Mutating a nanobody against the histidine utilization repressor

The target is the histidine utilization repressor from Enterobacteriaceae: MYSSRSRSAPAPFYETVKQDICKKIADGVWQPHDRIPSEAELVAQYGFSRMTINRALRELTDEGWLVRLQGVGTFVAEPKRPVRAV

The starting nanobody, numbered sequentially rather than by an antibody scheme: QVQLQESGGGLVQAGGSLRLSCAASGSTSSIIFTGWYRQAPGKEREQVAGIDSSGSTYYADSVKGRFTISRDNDTVYLQMNSLKPEDTAVYYCAAVVRSGYYYNIYLVYWGQGTQVTVSS

The predicted pose of the binder on its target:
């Protein structure tokens, strides 16, 4: 059975973080190879737990949105597939 | 492959200034980001400042307004003004390099570090 499009519950905190980061990338606020704020900076900015922020970053990395370089920074990944030019 | 050569560290009194240099050589056209990092005894290494290939800059909150990162050709500078004893650390530069034709393969090259000591 397909779910309806009606609103029923707010997204989990980690999903909210993921959506916000993806929107910034999609809107061009952050471009490929840009450094995004650190895990600690994101904890401070969102006010969520370190575990919540870490989960969001790990999932975005696994999904190909980010590249995490330990001790250096987190960077926006190049897309694996060509994106349509605007 | 990229090599980094740091210089400009030393001893300075509080309120003083230093300028660190990070000269890159080798395959420097593949560098996408250069950063300055610091590590005080007993503390984790932290990012201080960075500059990407587009010239966009990044600063830790603790150094904003006092430190300025810039790039001239293959040399990245960190101008450190209004230095405080809390800025005492070994400072490292690092370059992030795109290593090949495949997406999302990056390498990190580190300098050997330069000591900055700020006396009260």
């Amino acid at each position: 059975m397909y779910s309806s499009r009606s609103r029923s519950a707010p997204a989990p905190f980690y999903e909210t973080v993921k959506q916000d980061i993806c929107k910034k990338i999609a809107d061009g606020v952050w471009q490929p190879h840009d450094r995004i704020p650190s895990e600690a900076e994101l904890v401070a900015q969102y006010g969520f737990s370190r575990m919540t922020i870490n989960r969001a970053l790990r999932e975005l990395t696994d999904e190909g949105w980010l590249v995490r370089l330990q001790g250096v920074g987190t960077f926006v990944a190049e897309p694996k597939r060509p994106v349509r030019a605007v | 492959q990229v090599q980094l050569q740091e210089s400009g560290g030393g001893l300075v009194q509080a309120g003083g200034s230093l300028r660190l240099s990070c000269a890159a050589s080798g395959s420097t056209s593949s560098i996408i980001f250069t950063g300055w990092y610091r590590q005080a005894p007993g503390k984790e290494r932290e990012q201080v400042a960075g500059i990407d290939s587009s010239g966009s800059t990044y600063y830790a909150d603790s150094v904003k307004g006092r430190f300025t990162i810039s790039r001239d050709n293959d040399t990245v500078y960190l101008q450190m003004n209004s230095l405080k004893p809390e800025d005492t650390a070994v400072y490292y530069c690092a370059a992030v390099v795109r290593s090949g034709y495949y997406y999302n393969i990056y390498l990190v090259y580190w300098g050997q570090g330069t000591q900055v000591t700020v006396s009260s």

All structures and binding outcomes here are computational predictions, and none comes from an assay.

The first candidate makes Ser56Asn in CDR2 and Tyr106Leu in CDR3. Ser56 has no lasting contact, while Tyr106 hydrogen-bonds to the target's His33 and lies against Val67 and Leu69. For this pair, the model expects binding to rise sharply, so it becomes the parent sequence. Leu106 gives up His33 but adds the target's Phe75, binder Val108 reaches Leu69, and Asn56 grazes Asp34. Leucine probably fits this hydrophobic patch better, though the mutations aren't tested separately.

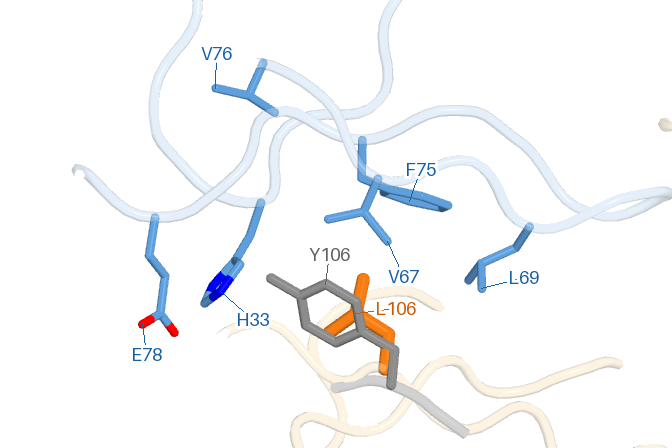
Tyr106Leu near the target's His33, Val67, Leu69 and Phe75, with the old side chain gray, the new one orange and target residues blue. Only one of the repeated predictions is pictured each time, with dashes for its possible hydrogen bonds; the text goes by what most predictions agree on, which may be fewer bonds.

Next come Ile32Val and Phe33Tyr in CDR1, with Asp52Ser in CDR2. Ile32 touches the target's His33, Phe33 rests on Arg35 and Phe75, and Asp52 sits near the like-charged Asp34. Following these mutations, the modelled complex shows improved binding, and all three carry forward. The CDR1 contacts persist, and binder Ser52, Ser54 and Asn56 now all hydrogen-bond to the target's Asp34, although CDR3 sheds a few contacts. Replacing charge repulsion with hydrogen bonds is the likeliest explanation.

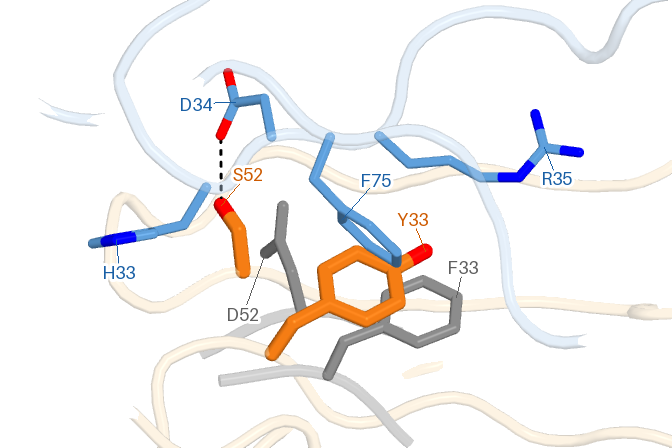
Phe33Tyr and Asp52Ser beside the target's His33, Asp34, Arg35 and Phe75.

The third candidate combines Val32Thr, Ser52Gly and, in CDR3, Tyr101Gln. Val32 touches the target's His33, Ser52 bonds to Asp34, and Tyr101 has no regular partner. The way I see it, this is a predicted loss for binding, so the parent sequence stays. Thr32 keeps its contact and Gln101 brushes the target's Arg81, but Gly52 has no hydroxyl to offer Asp34, which I suspect is the main cost.

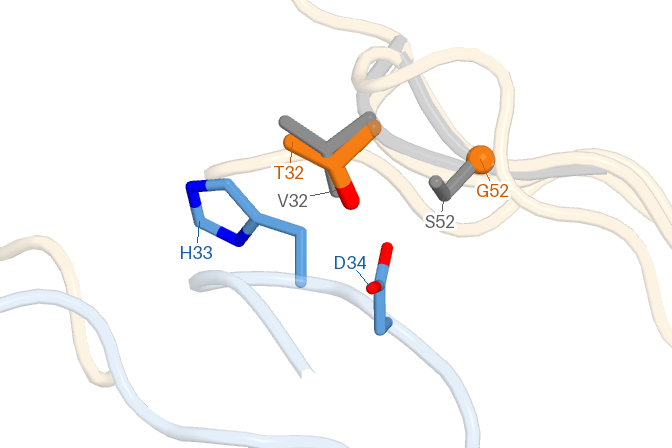
Val32Thr and Ser52Gly with the target's His33 and Asp34.

Now take Asn56Phe, Val96Ala and Tyr101Phe. Asn56 hydrogen-bonds to the target's Asp34, Val96 in CDR3 leans on Leu69, and Tyr101 is free. For this set, the model expects binding to fall steeply. Phe56 lies against the target's Trp30 and Asp34 but cannot hydrogen-bond, Ala96 hardly reaches Leu69, and Phe101 remains unengaged. A ring beside a carboxylate and thinner hydrophobic packing could both contribute.

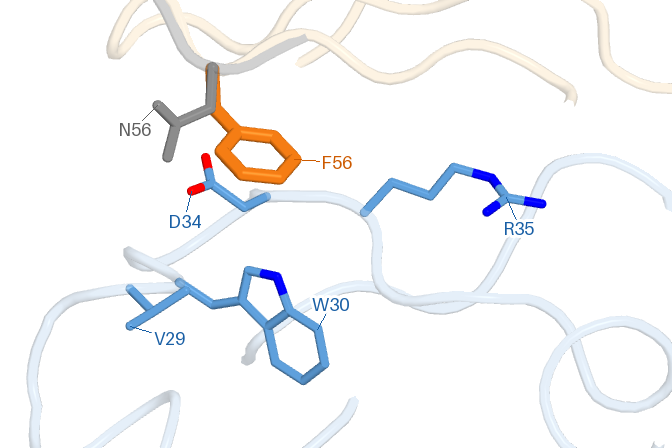
Asn56Phe near the target's Val29, Trp30, Asp34 and Arg35.

Another candidate has Val32Ile, Tyr33Ala and Ser52Asp, at positions that meet the target's His33, its Arg35 and Phe75, and its Asp34, respectively. Following these mutations, the complex shows badly impaired binding in the prediction. The model finds no reliable placement, so there are no new contacts to read. The starting nanobody docks with both Ile32 and Asp52, which makes me suspect the missing ring at binder position 33, perhaps compounded by renewed repulsion.

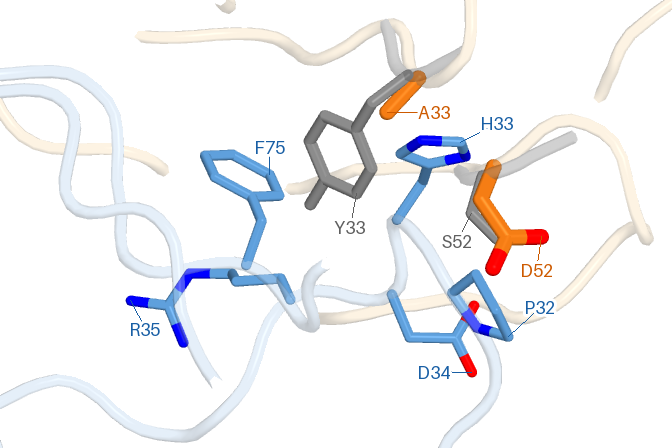
Tyr33Ala and Ser52Asp, overlaid on the parent sequence's pose, near the target's His33, Asp34, Arg35 and Phe75.

Then we have Tyr33His, Tyr102Glu and Leu106Arg. Tyr33 sits on the target's Arg35 and Phe75, Tyr102 in CDR3 holds nothing, and Leu106 covers Val67 and Leu69. To me, this is a non-event for predicted binding, and the parent sequence is unchanged. The new histidine keeps both ring contacts and bonds to the backbone of the target's His33, while Glu102 stays free. Arg106 loses the target's Val67 but forms a salt bridge with Glu78, so polar gains may offset lost packing.

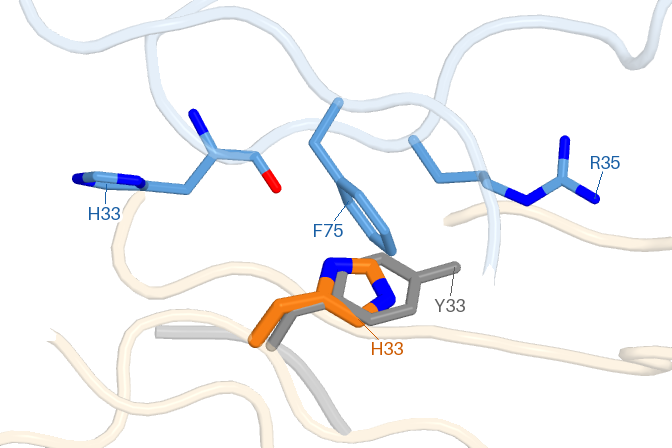
Tyr33His among the target's His33, Arg35 and Phe75.

The seventh candidate makes Ser30Arg in CDR1, along with Val32Ile and Leu106Tyr. Ser30 has no stable contact, Val32 meets the target's His33, and Leu106 meets Val67 and Leu69. Here the model expects binding to fall. Arg30 finds no partner and the other two touch the same residues as before, so the contacts don't explain the drop. It does agree with the first candidate in favoring leucine over tyrosine at binder position 106.

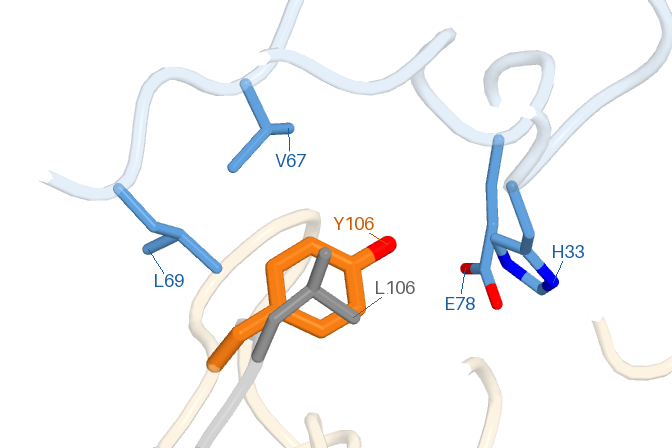
Leu106Tyr near the target's His33, Val67, Leu69 and Glu78.

Next are Tyr58Met in CDR2, with Arg98Tyr and Asn104Asp in CDR3. Tyr58 lies on the target's Arg35 and bonds to Glu41, Arg98 pairs with Glu78, and Asn104 touches Ala77 and bonds to the Glu78 backbone. After these mutations, the modelled complex shows severely impaired binding. Met58 and Tyr98 only skim the target, and Asp104 keeps the backbone bond but loses Ala77. Removing a positive charge and adding a negative one beside the target's Glu78 is probably costly.

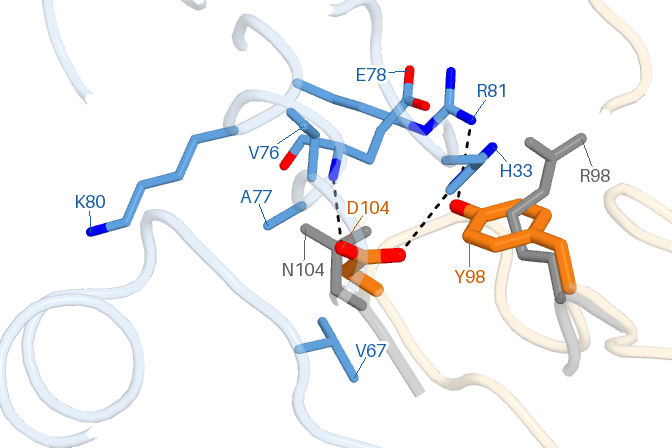
Asn104Asp and Arg98Tyr around the target's Ala77, Glu78, Lys80 and Arg81.

Tyr102Met and Tyr103Gln alter neighbors in CDR3. Tyr102 has no persistent contact, and Tyr103 rests against the target's Lys80. I read the pair as making no real difference to predicted binding, and it isn't kept. Met102 is equally unattached and Gln103 still touches Lys80, suggesting that neither position needs an aromatic ring.

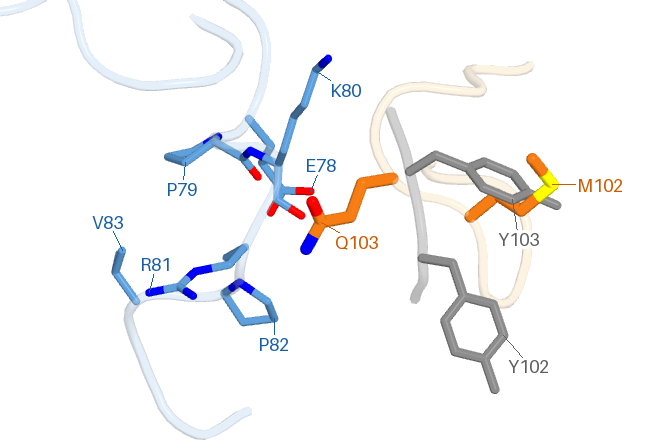
Tyr103Gln and Tyr102Met alongside the target's Glu78, Pro79, Lys80 and Arg81.

The tenth candidate brings Tyr33Arg, Ser52Gly and Leu106Lys. The outgoing residues contact the target's Arg35 and Phe75, its Asp34, and its Val67 and Leu69, in that order. For this trio, the model expects binding to drop heavily. No trustworthy docking emerges, so I can only reason from chemistry: binder Arg33 would face the target's like-charged Arg35, and Gly52 gives up a hydrogen bond. Lys106 is harder to blame, since arginine there accompanied unchanged predicted binding.

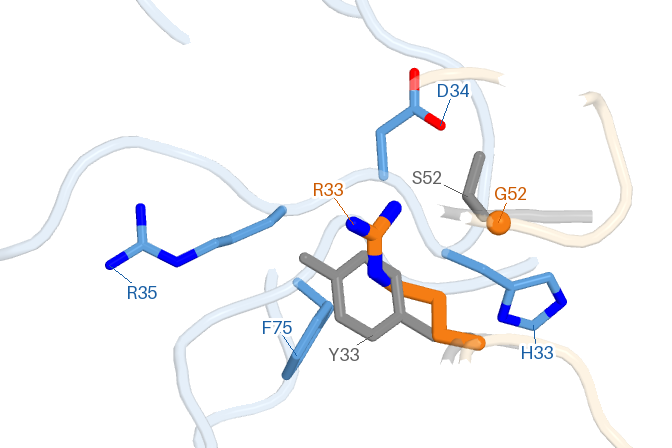
Tyr33Arg and Ser52Gly with the target's His33, Asp34, Arg35 and Phe75.

Consider Tyr33Phe, Leu106Met and Val108Leu. Tyr33 contacts the target's Arg35 and Phe75, Leu106 contacts Val67 and Leu69, and Val108 in CDR3 sits on Val72. Following these mutations, computed binding is greatly impaired. Phe33 and Leu108 keep the same partners, while Met106 trades the target's Leu69 for His33 and Phe75. Those contacts don't readily explain so large a fall, though shape may matter here as much as hydrophobicity.

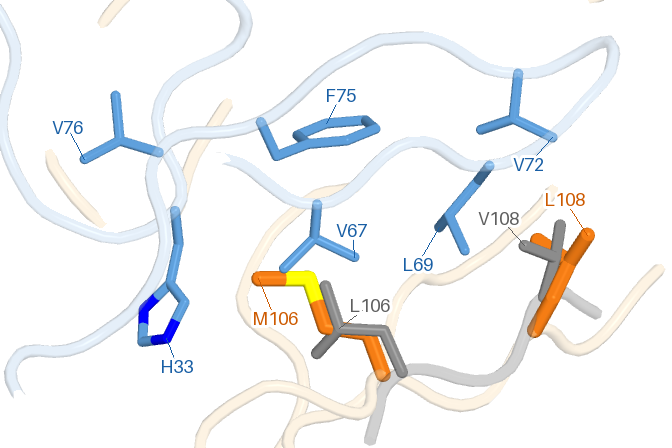
Leu106Met and Val108Leu against the target's His33, Val67, Leu69, Val72 and Phe75.

The twelfth candidate pairs Ser54Gly in CDR2 with Arg98Ile. Ser54 touches the target's Gln31 and bonds to Asp34, and Arg98 makes the salt bridge to Glu78. As I see it, this is a major predicted loss for binding. Gly54 lets go of the target, Ile98 only grazes His33 and Glu78, and binder Ser52 loses its packing against Asp34. Both acidic target residues are left without a polar partner they had, which plausibly accounts for it.

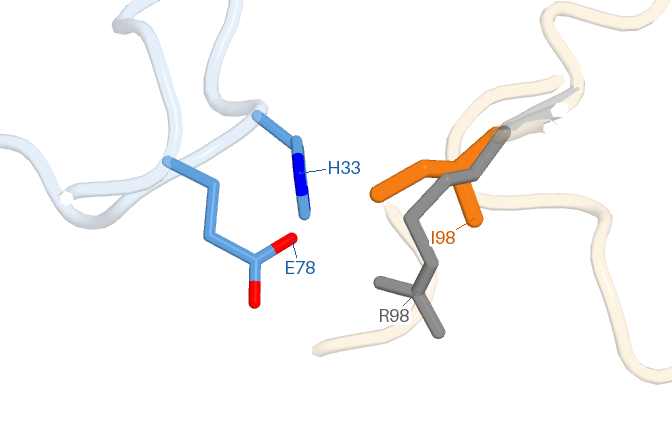
Arg98Ile beside the target's His33 and Glu78.

Now come Thr57Ile and Tyr58Asp in CDR2, plus Tyr103Ile. Thr57 has no fixed contact, Tyr58 meets the target's Arg35 and Glu41, and Tyr103 touches Lys80. For these three, the model expects binding to rise, and this becomes the parent sequence. Asp58 forms a salt bridge with the target's Arg35, and framework Gln47 also settles against that arginine. Ile57 stays free and Ile103 keeps Lys80. The new charge pair probably helps outweigh the loss of Asn56's bond to the target's Asp34 and the approach of binder Asp61 to the like-charged Glu41.

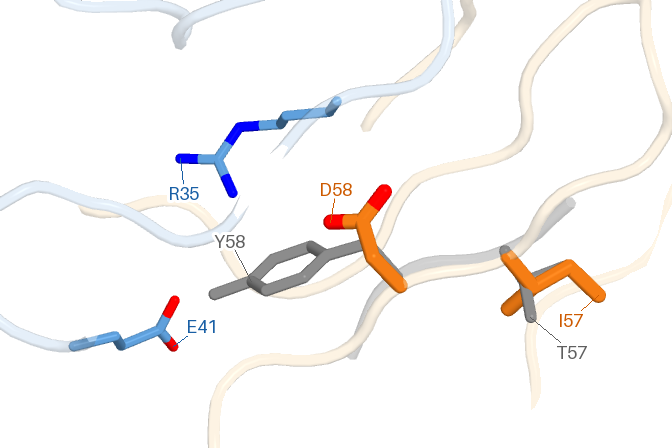
Tyr58Asp and Thr57Ile near the target's Arg35 and Glu41.

Next up are Asp58Ser, Asn104Asp and Leu106Trp. Asp58 pairs with the target's Arg35, Asn104 touches Val67, Ala77 and Glu78, and Leu106 covers Val67 and Leu69. With these mutations, the modelled complex shows impaired binding. Ser58 scarcely reaches the target's Arg35, binder Gln47 loses its hydrogen bond there, and Asp104 disengages. Trp106 extends to the target's His33 and Phe75, but the wider coverage apparently doesn't repay the lost polar contacts.

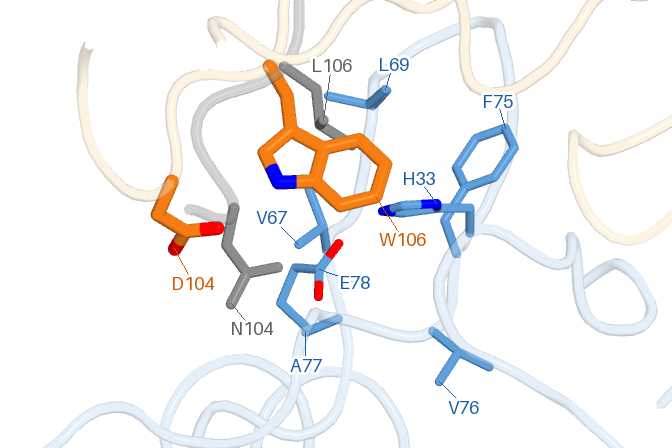
Leu106Trp and Asn104Asp among the target's His33, Val67, Leu69, Phe75, Ala77 and Glu78.

Tyr33Trp and Asp58Glu enlarge two residues that touch the target's Arg35, with Tyr33 also on Phe75. My reading is that this is a large predicted loss for binding. Both replacements keep their contacts, salt bridge included, while binder Asn104 leaves the target's Val67 and Val108 gains Leu69. Little in that explains the result, although crowding around Arg35 is possible.

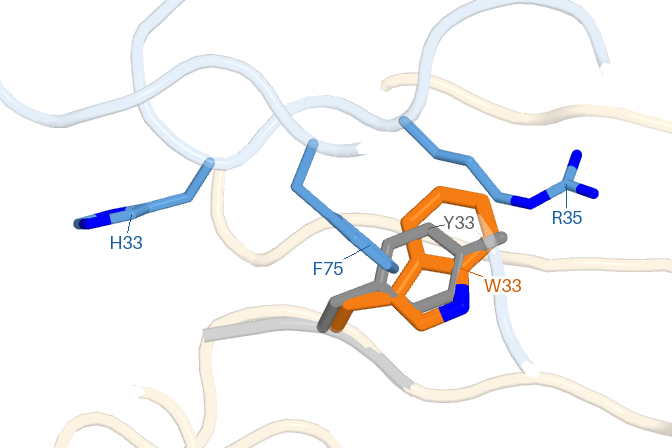
Tyr33Trp with the target's His33, Arg35 and Phe75.

The sixteenth candidate has Asp58Asn, Arg98Lys and Leu106Ile. Asp58 pairs with the target's Arg35, Arg98 touches His33 and pairs with Glu78, and Leu106 lies on Val67 and Leu69. For this set, the model expects binding to fall. Lys98 preserves its salt bridge, but neutral Asn58 cannot make one. Ile106 loses the target's Val67, and binder Asn104 loses Val67, Ala77 and its backbone bond. These small chemical changes seem to loosen both CDR2 and CDR3.

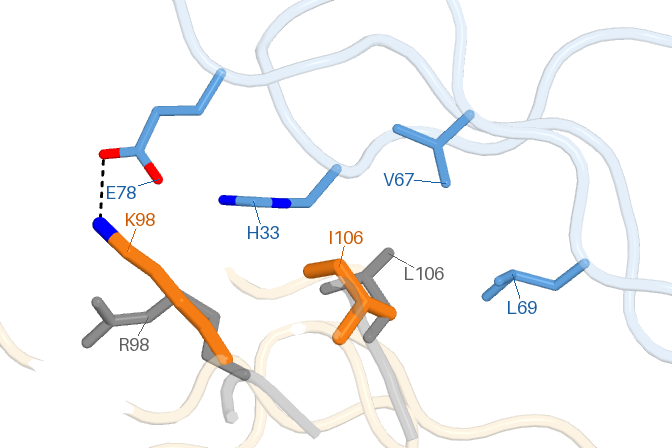
Arg98Lys and Leu106Ile near the target's His33, Val67, Leu69 and Glu78.

Then come Tyr33His, Asp58Tyr and Ile103Tyr. Tyr33 rests on the target's Arg35 and Phe75, Asp58 bridges to Arg35, and Ile103 touches Lys80. Following these mutations, the predicted complex shows strongly impaired binding. The histidine keeps the ring contacts, but without the backbone bond it made earlier. Tyr58 trades the salt bridge for a hydrogen bond to the target's Glu41, and Tyr103 only brushes Arg81. Undoing the charge pair likely contributes, though the blame can't be divided.

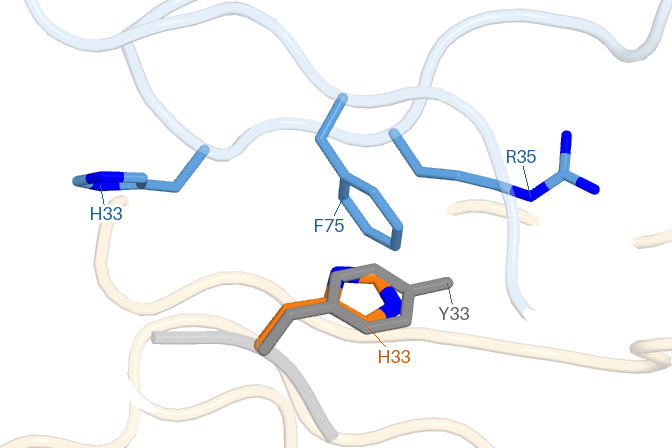
Tyr33His beside the target's His33, Arg35 and Phe75.

The best design overall is the thirteenth candidate, which has a confidently modelled interface and is predicted to bind far better than the start. It carries Ile32Val, Phe33Tyr, Asp52Ser, Ser56Asn, Thr57Ile, Tyr58Asp, Tyr103Ile and Tyr106Leu.

Its sequence is: QVQLQESGGGLVQAGGSLRLSCAASGSTSSIVYTGWYRQAPGKEREQVAGISSSGNIDYADSVKGRFTISRDNDTVYLQMNSLKPEDTAVYYCAAVVRSGYYINILLVYWGQGTQVTVSS

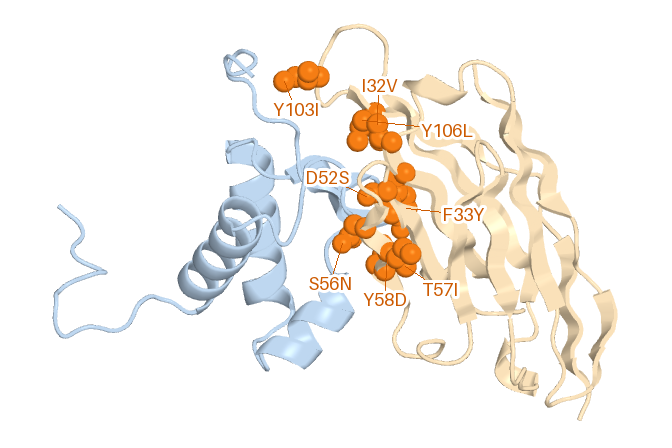
The whole final complex, with the target pale blue, the binder pale orange and side chains that differ from the start as orange spheres.

So what does this target want? Since every candidate changes several residues, the individual preferences are inferences. Around the target's Asp34, the predictions favor small, neutral hydrogen-bond donors, namely binder Ser52 and Ser54, with Asn56 nearby. At the target's Arg35, they favor aspartate at binder position 58, support from Gln47, and a moderately sized ring at 33, preferably tyrosine, that also covers Phe75. The target's Glu78 is best served by binder Arg98 pairing with its side chain and Asn104 bonding to its backbone.

For the target's hydrophobic Val67, Leu69 and Phe75, the predictions favor binder Leu106 and Val96. Binder Val32 sits on the target's His33, while Tyr37, Val108 and Trp110 surround its Val72. Binder positions 102 and 103 look comparatively tolerant. The predictions argue against acids facing the target's Asp34 or Glu78, glycine in place of the contacting serines, and alanine or arginine at binder position 33. They also caution against assuming that a larger or chemically similar side chain will do the same job, even when it keeps the same contacts.